# Redesigning a nanobody against a Myxococcaceae CDI immunity protein

The target is a CDI immunity protein domain-containing protein from Myxococcaceae, possibly just one domain of it.

Target sequence: MPRLSLVSDRDRLFPVQAFFNAINASEFVDTYRNLLNGIGYGFEGILSCEFPGSLDPWEERFDGVRFSIYEEEVIVDYSVFVRFALTWAQAHVKAWPEDKAELEAILKDLPGYLGL

Starting nanobody, numbered sequentially along the chain: DVQLVESGGGLVQPGGSLRLSCAASGRTFITLAMGWFRQAPGKAREFVVAISWDGGTKDAVSLEGRFTISRDNAKNTVYLQINSLRPEDTAVYYCASNVSLDNVDESGPENFDYWGQGTLVTVSS

Computed backbone of the complex, before any changes:
């Protein structure tokens, strides 16, 4: 299973790298379809990726994409989110070439508000 | 869908330089591989140079490194710098793109989904 090395836990983007690194190969395409359509995803109590559109009305709003690992979190803008997503997608298709066409199709449909 | 518009073509003297621009629209620029092709009168369209989403480049070996591609993600624009121009560089230059997770080692025109209208470069003899 191909994985990119995690950076040190002192790096402020550690929650982003940890999240993408945790996606199992068998779930990769389905997870990407949800994320790139702004649907949040999480690994029960450990790691999460959340979008403003999935917040309840009483929750504090944020701009961008929020990644968390335990108590540590970071909010990144959409260009950072997409850059990380492309990095892990490229690594995944090197190991699992049969997923390339579907991942490229998902990337073509990237929501307009991600503004790239 | 992606729309590509080339600019910067014109008449130049041999030995000169020229910079072409390709403006992309459609809000997916960062995911795009971008390339330049050219077509001289009566000849097949040929690969010039390409750049991947992460900045990796590949050029046609026969062009001896005289053609350099670069991208500016903030402006949704790719550039072609042409140095040491020769009369045989006279052609219509086309910008091309696709969404690709591969390195830019696939250089055939069949690997690009979107094409510009082209800009004419004429090198005087």
């Amino acid at each position: 299973m191909p994985r990119l090395s995690l950076v040190s836990d002192r790096d402020r983007l550690f929650p982003v790298q940890a999240f993408f690194n945790a996606i199992n190969a068998s779930e990769f395409v389905d997870t990407y379809r949800n994320l790139l359509n702004g649907i949040g995803y999480g690994f029960e109590g450990i790691l999460s990726c959340e979008f403003p559109g999935s917040l309840d009305p009483w929750e504090e709003r944020f701009d961008g994409v929020r990644f968390s690992i335990y108590e540590e979190e970071v909010i990144v803008d959409y260009s950072v989110f997409v850059r990380f997503a492309l990095t892990w997608a490229q690594a995944h298709v090197k190991a699992w070439p049969e997923d390339k066409a579907e991942l490229e199709a998902i990337l073509k449909d990237l929501p307009g508000y991600l503004g790239l | 869908d992606v729309q590509l518009v080339e600019s910067g073509g014109g008449l130049v003297q041999p030995g000169g330089s020229l910079r072409l621009s390709c403006a992309a629209s459609g809000r997916t620029f960062i995911t795009l591989a971008m390339g330049w092709f050219r077509q001289a009168p009566g000849k097949a369209r040929e690969f010039v140079v390409a750049i991947s989403w992460d900045g990796g480049t590949k050029d046609a070996v026969s062009l001896e490194g005289r053609f350099t591609i670069s991208r500016d993600n903030a402006k949704n624009t790719v550039y072609l710098q042409i140095n040491s121009l020769r009369p045989e560089d006279t052609a219509v230059y086309y910008c091309a793109s696709n969404v690709s997770l591969d390195n830019v080692d696939e250089s055939g025109p069949e690997n690009f989904d979107y094409w510009g209208q082209g800009t004419l470069v004429t090198v005087s003899s």

Every structure and outcome here is a computed prediction, and none has been tested in the laboratory.

## 1. T28Y+V99Y+L101Y

The starting nanobody is the reference, the design to beat. It has no reliable pose, so no contacts can be assigned to its Thr28 in CDR1 or Val99 and Leu101 in CDR3. With tyrosine at all three, the candidate is less likely to bind, by the model. It also lacks a dependable pose, leaving the loss unexplained.

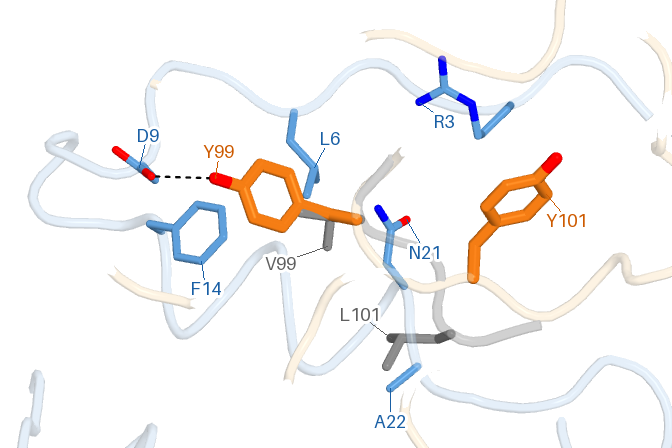
L101Y and V99Y near target Arg3, Phe14 and Asn21, with the old binder overlaid on the new pose (old side chains gray, new ones orange, target blue). Dashes in these pictures mark polar contacts in a single prediction; the discussion ignores those that don't recur across predictions.

## 2. I30V+W53Q+D54R

This candidate shortens the binder's Ile30 in CDR1 and, in CDR2, trades Trp53 for glutamine and Asp54 for arginine. None has established contacts. The model rates it less likely to bind. Its placement remains uncertain, so no single replacement can be blamed.

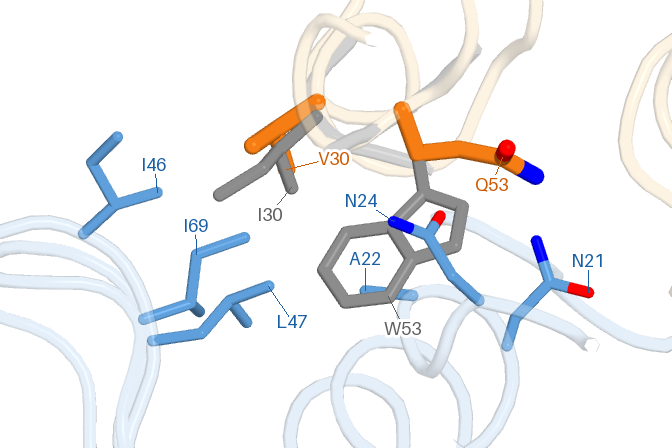
I30V and W53Q near target Asn21, Ile46 and Leu47, with the old binder overlaid on the new pose.

## 3. I30F+S100A+D102E

The binder's Ile30 becomes aromatic, while in CDR3 Ser100 loses its hydroxyl and Asp102 lengthens. Their original partners are likewise unknown. Binding is predicted to be less likely, and there is again no trustworthy pose to show why.

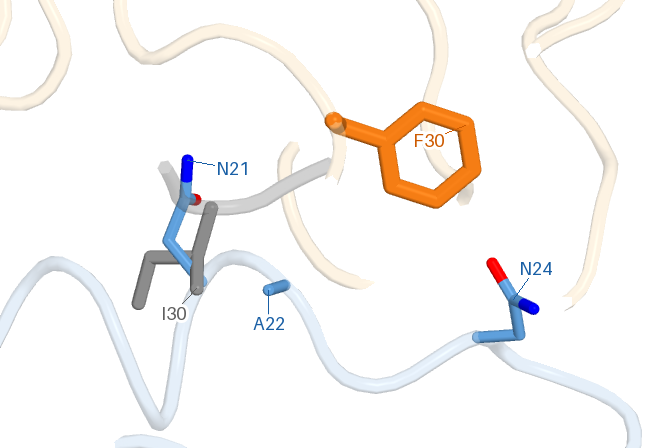
I30F near target Asn21, Ala22 and Asn24, with the old binder overlaid on the new pose.

## 4. T31I+A33S+E106L

The replacements fall on the binder's Thr31 and Ala33 in CDR1 and Glu106 in CDR3, all without known contacts. By the model, this candidate is more likely to bind, and it becomes the reference.

A credible pose now appears, with the binder's Ile31 against target Leu86 and Leu110. Its Ser33 and Leu106 make no lasting contact. Exchanging threonine's hydroxyl for hydrocarbon plausibly suits that leucine patch, although the three replacements are not tested separately.

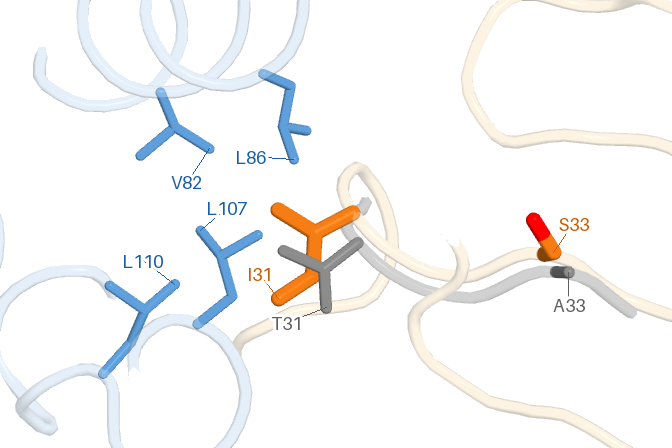
T31I and A33S with target Val82, Leu86, Leu107 and Leu110.

## 5. G108R

The binder's Gly108, in CDR3, has no regular partner on the target. Arginine here makes the candidate less likely to bind, by the model, and the pose becomes unreliable. Contacts offer no explanation, but glycine may permit a loop shape that arginine disfavors.

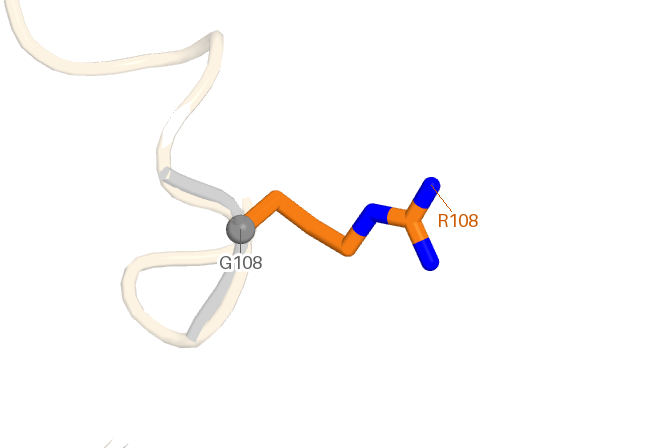
G108R overlaid on the reference pose, with no target residue near enough to draw.

## 6. R27L+N98V+D102G

The binder's Arg27, in CDR1, grazes target Leu116. In CDR3, Asn98 hydrogen-bonds to target Lys108, and Asp102 forms a salt bridge with target Lys100 while lying near the like-charged Glu104. The model finds the candidate about as likely to bind, so the reference stays.

The binder's Leu27 now rests on target Lys108 and its Thr28 on target Pro111. Its Val98 makes no stable contact, and Gly102 only skims the surface. New packing and relief of repulsion may offset the lost polar bonds.

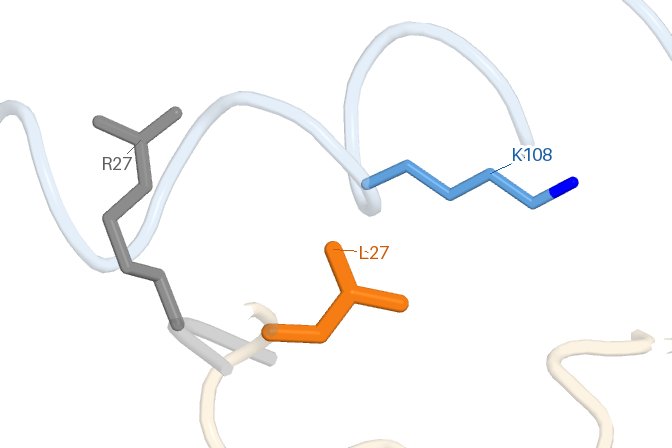
R27L beside target Lys108, with the old binder overlaid on the new pose.

## 7. F29L+V99P+L101V

The binder's Phe29, in CDR1, has no persistent contact, whereas its Val99 lies against target Leu107 and Lys108. Its Leu101 nestles among target Ala89, Val93, Leu103, Glu104 and Leu107, with backbone hydrogen bonds to Gln90 and Glu104. This candidate is far less likely to bind, by the model.

No convincing pose survives. Valine may be too short for the pocket, and proline may distort CDR3, but their effects cannot be separated from that of F29L.

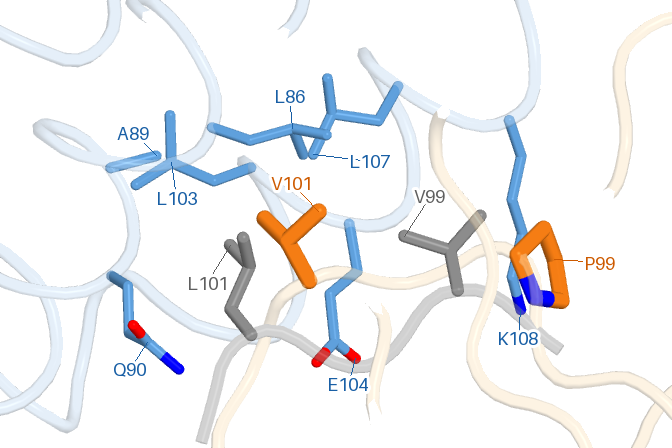
L101V and V99P overlaid on the reference pose, near target Ala89, Leu103, Leu107 and Lys108.

## 8. V104D

The binder's Val104 sits in CDR3 without consistently touching the target. With aspartate there, the model judges binding more likely, and the replacement is carried forward.

The new side chain also stays clear of the target. However, the binder's neighboring Asp105 gains a salt bridge to target Lys100, while also approaching the like-charged Glu104. The benefit is probably indirect, with a water-friendly residue helping the loop present its neighbor.

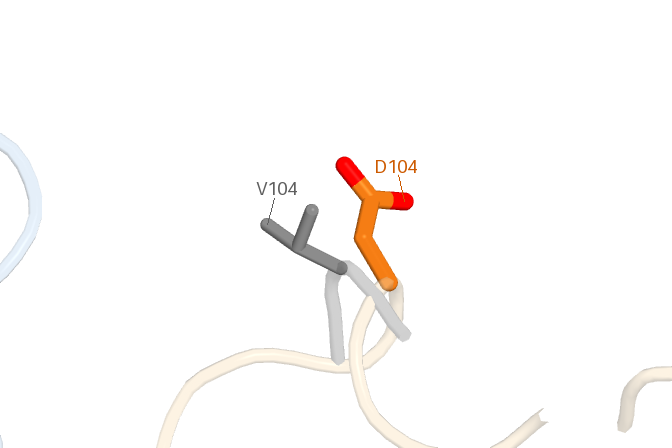
V104D, with no target residue close enough to show.

## 9. N103D

Next along CDR3, the binder's Asn103 brushes target Gln90. Turning its amide into a carboxylate yields a candidate more likely to bind, by the model, and this is the new reference.

The binder's Asp103 still only brushes that glutamine, but its Thr28 and Ile31 now pack against target Pro111. Local contacts do not explain the gain, which may reflect a small shift in how the nanobody sits.

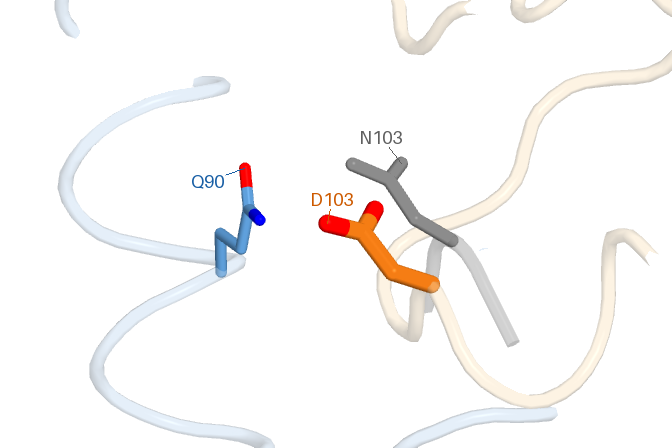
N103D beside target Gln90.

## 10. G56E+N98L+F112Y

The binder's Gly56 in CDR2 and Phe112 in CDR3 have no sustained contacts, and its Asn98 now just reaches target Lys108. The candidate is predicted to be more likely to bind, and all three replacements join the reference.

None of the new residues steadily meets the target. Elsewhere, the binder's Ile30 settles against target Val82, and its Asp102 loses the salt bridge to target Lys100. Altered loop shape could be responsible, but no one replacement can take the credit.

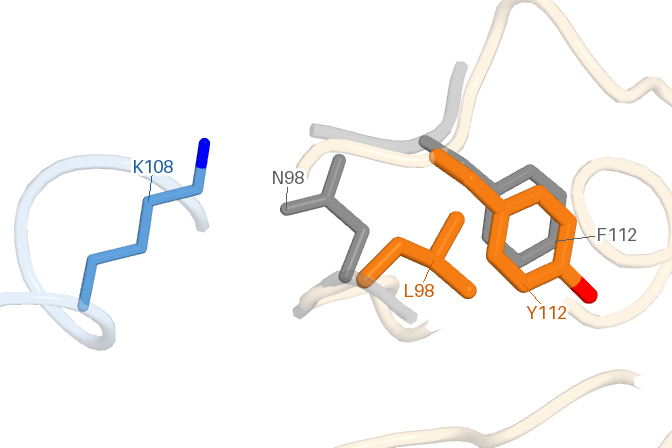
N98L and F112Y with target Lys108.

## 11. R27K+W53I+L101M

The binder's Arg27 lightly touches target Pro111, Gly112 and Leu116. Its Trp53 covers target Leu86 and Thr87 and hydrogen-bonds to Gln90, and its Leu101 occupies the pocket. By the model, the candidate is much less likely to bind.

The pose is no longer dependable. Isoleucine lacks tryptophan's broad ring and hydrogen-bond donor, while methionine is more flexible than leucine. Either difference could contribute.

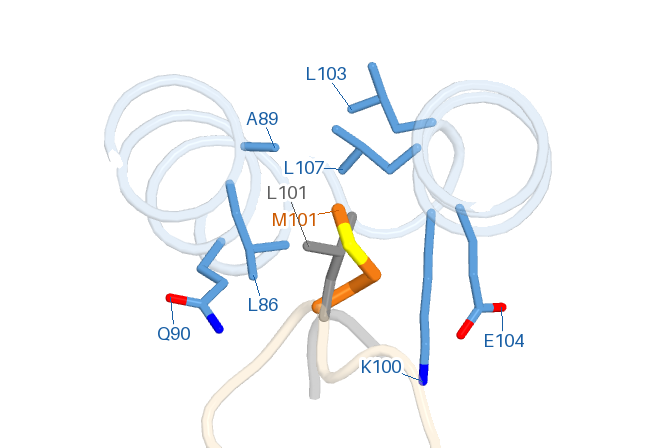
L101M among target Leu86, Ala89, Gln90, Leu103 and Leu107.

## 12. T28Y+I30V+L101R

The binder's Thr28 grazes target Leu116, its Ile30 rests on target Ser79 and Val82, and its Leu101 fills the pocket. The model considers this combination far less likely to bind and cannot place it with confidence. Burying arginine's charge among hydrophobic side chains is a plausible cause, though the CDR1 replacements may add to the loss.

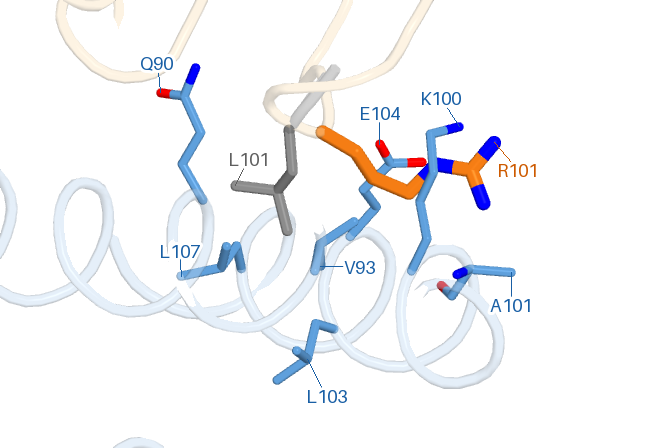
L101R overlaid on the reference pose, near target Gln90, Val93, Leu103 and Leu107.

## 13. L101F

Here only the binder's Leu101 changes, in its pocket lined by target Ala89, Gln90, Val93, Leu103, Glu104 and Leu107. With phenylalanine, binding is much less likely, by the model.

The ring keeps those partners and the backbone hydrogen bond to target Glu104, and adds target Leu86. The binder's Trp53 also gains packing on target Gln90. These contacts do not account for the drop. Perhaps the pocket fits leucine's branched shape better than a large, flat ring.

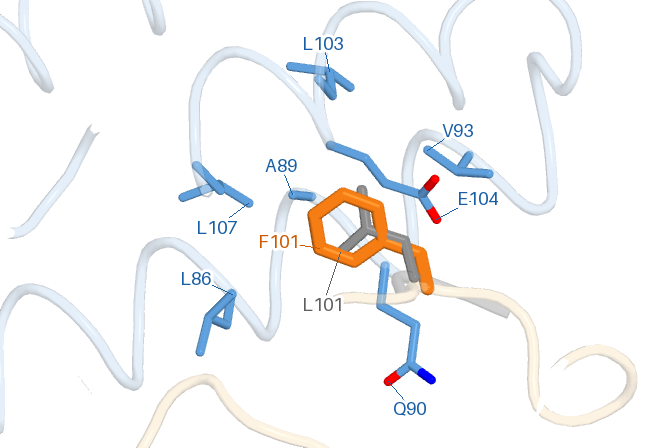
L101F among target Leu86, Ala89, Val93, Leu103 and Leu107.

## 14. V99D+S100N+L101H

Three consecutive CDR3 residues change: Val99, which lies on target Leu107 and Lys108; Ser100, which skims target Glu104; and Leu101, in the pocket. The candidate is far less likely to bind, according to the model.

The nanobody adopts a different pose. Its Asp99 hydrogen-bonds to target Asn21 and the Leu4 backbone, Asn100 grazes target Asn24, and His101 meets target Pro2, Arg3 and Ala25. The more polar loop probably no longer suits the original hydrophobic site.

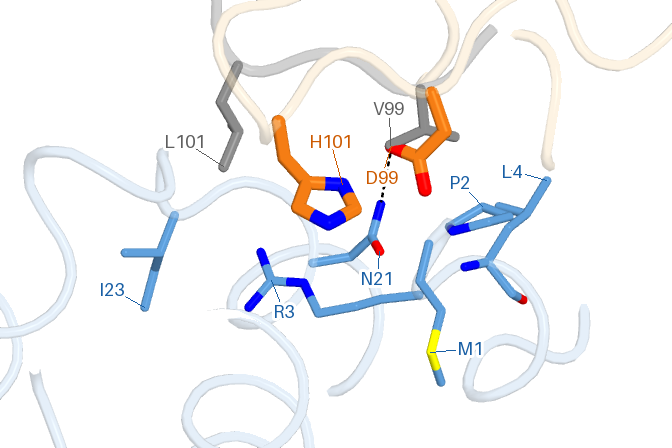
L101H and V99D near target Pro2, Arg3, Leu4 and Asn21, with the old binder overlaid on the new pose.

## 15. I31V+D102P+D105N

The binder's Ile31 packs against target Leu86 and its Asp102 against target Lys100, with which its Asp105 forms a salt bridge. Predicted binding becomes far less likely, and the pose turns uncertain. A shorter hydrophobic contact, a proline-constrained loop and a lost charge pair are all possible causes.

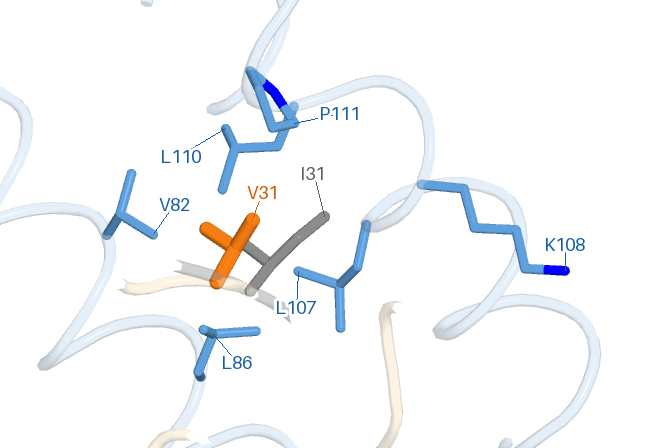
I31V with target Val82, Leu86, Leu107 and Leu110.

## 16. R27V

The binder's Arg27 makes only glancing contact with target Pro111, Gly112 and Leu116. With valine, the candidate is about as likely to bind, by the model, and the reference is kept. Valine has no stable contact, which suggests that this position contributes little, as the earlier leucine candidate also implies.

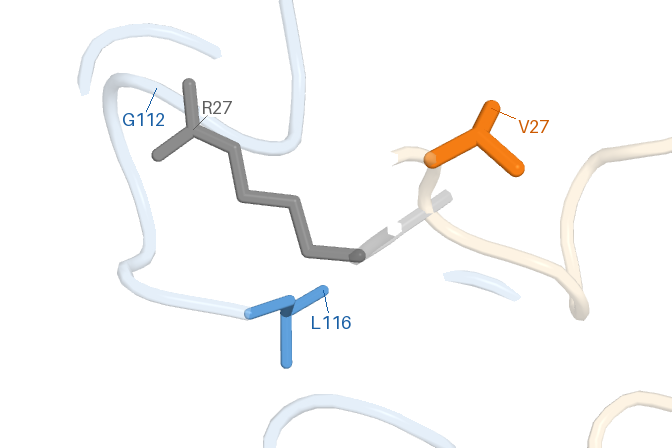
R27V near target Gly112 and Leu116.

## 17. V99K

The binder's Val99, against target Leu107 and Lys108, is replaced alone. The model makes this candidate much less likely to bind and finds no secure pose. Lysine would bring a like charge near target Lys108, but aspartate, proline and tyrosine also appear here in losing combinations. The broader inference is that the site favors a compact hydrophobic side chain on an ordinary backbone.

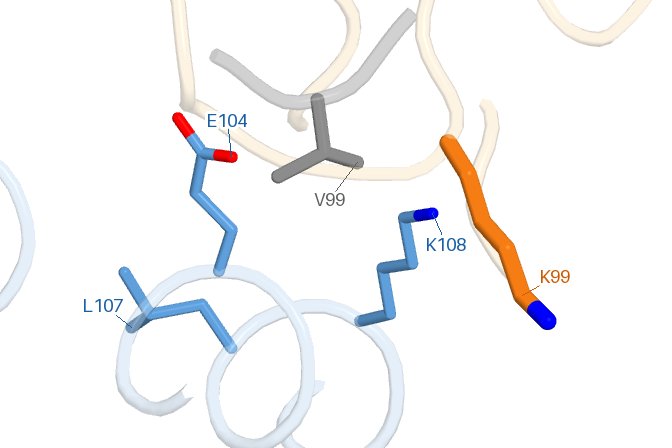
V99K overlaid on the reference pose, near target Glu104, Leu107 and Lys108.

## 18. S100D

The binder's Ser100 makes faint contact with target Glu104. Aspartate leaves the candidate far less likely to bind, by the model, and without a reliable pose. Repulsion between the carboxylates is a reasonable guess. Alanine and asparagine also occur here in losing combinations, so serine's size or hydroxyl may matter too.

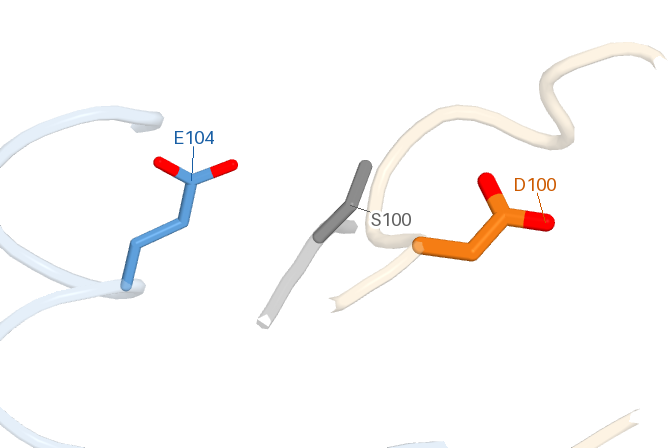
S100D beside target Glu104.

## What the target wants

The best design is candidate 10, carrying T31I+A33S+G56E+N98L+N103D+V104D+E106L+F112Y. By the model, it is far more likely to bind than the starting nanobody, although its interface is predicted with only moderate confidence.

Final sequence: DVQLVESGGGLVQPGGSLRLSCAASGRTFIILSMGWFRQAPGKAREFVVAISWDGETKDAVSLEGRFTISRDNAKNTVYLQINSLRPEDTAVYYCASLVSLDDDDLSGPENYDYWGQGTLVTVSS

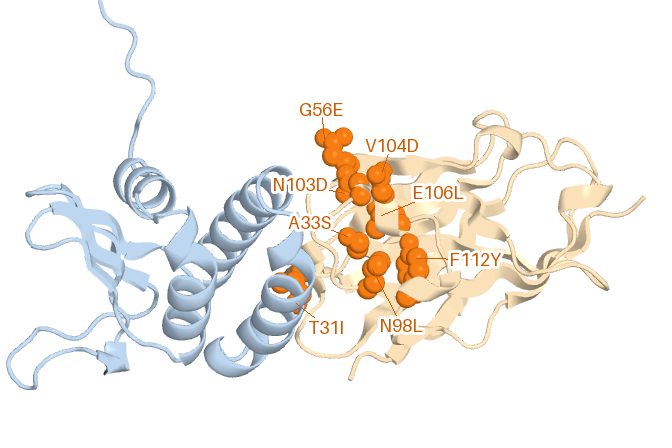
The final complex, with the target pale blue, the binder pale orange and side chains that differ from the start as orange spheres.

The predictions favor hydrophobic packing on the target's helices. Central to it are the binder's Leu101, in the pocket around target Ala89, Val93, Leu103 and Leu107, and its Val99, against target Leu107 and Lys108. The binder's Ile30 and Ile31 cover target Ser79, Val82 and Leu86, while its Trp53 supplies a broad ring for target Leu86 and Thr87 and a hydrogen bond to Gln90. These three are never varied alone, so their requirements are less certain.

At the rim, the modelled interface pairs the binder's Asp105 with target Lys100 and its Asp113 with target Lys108, and its Asp102 also leans on that Lys100. Aspartate is favored at binder positions 103 and 104 despite little direct contact, whereas position 27 appears tolerant.

The predictions argue against aspartate at binder position 100, lysine at 99, arginine in place of the binder's Gly108, and even a hydrophobic ring at 101, where no candidate that replaces leucine improves on its reference.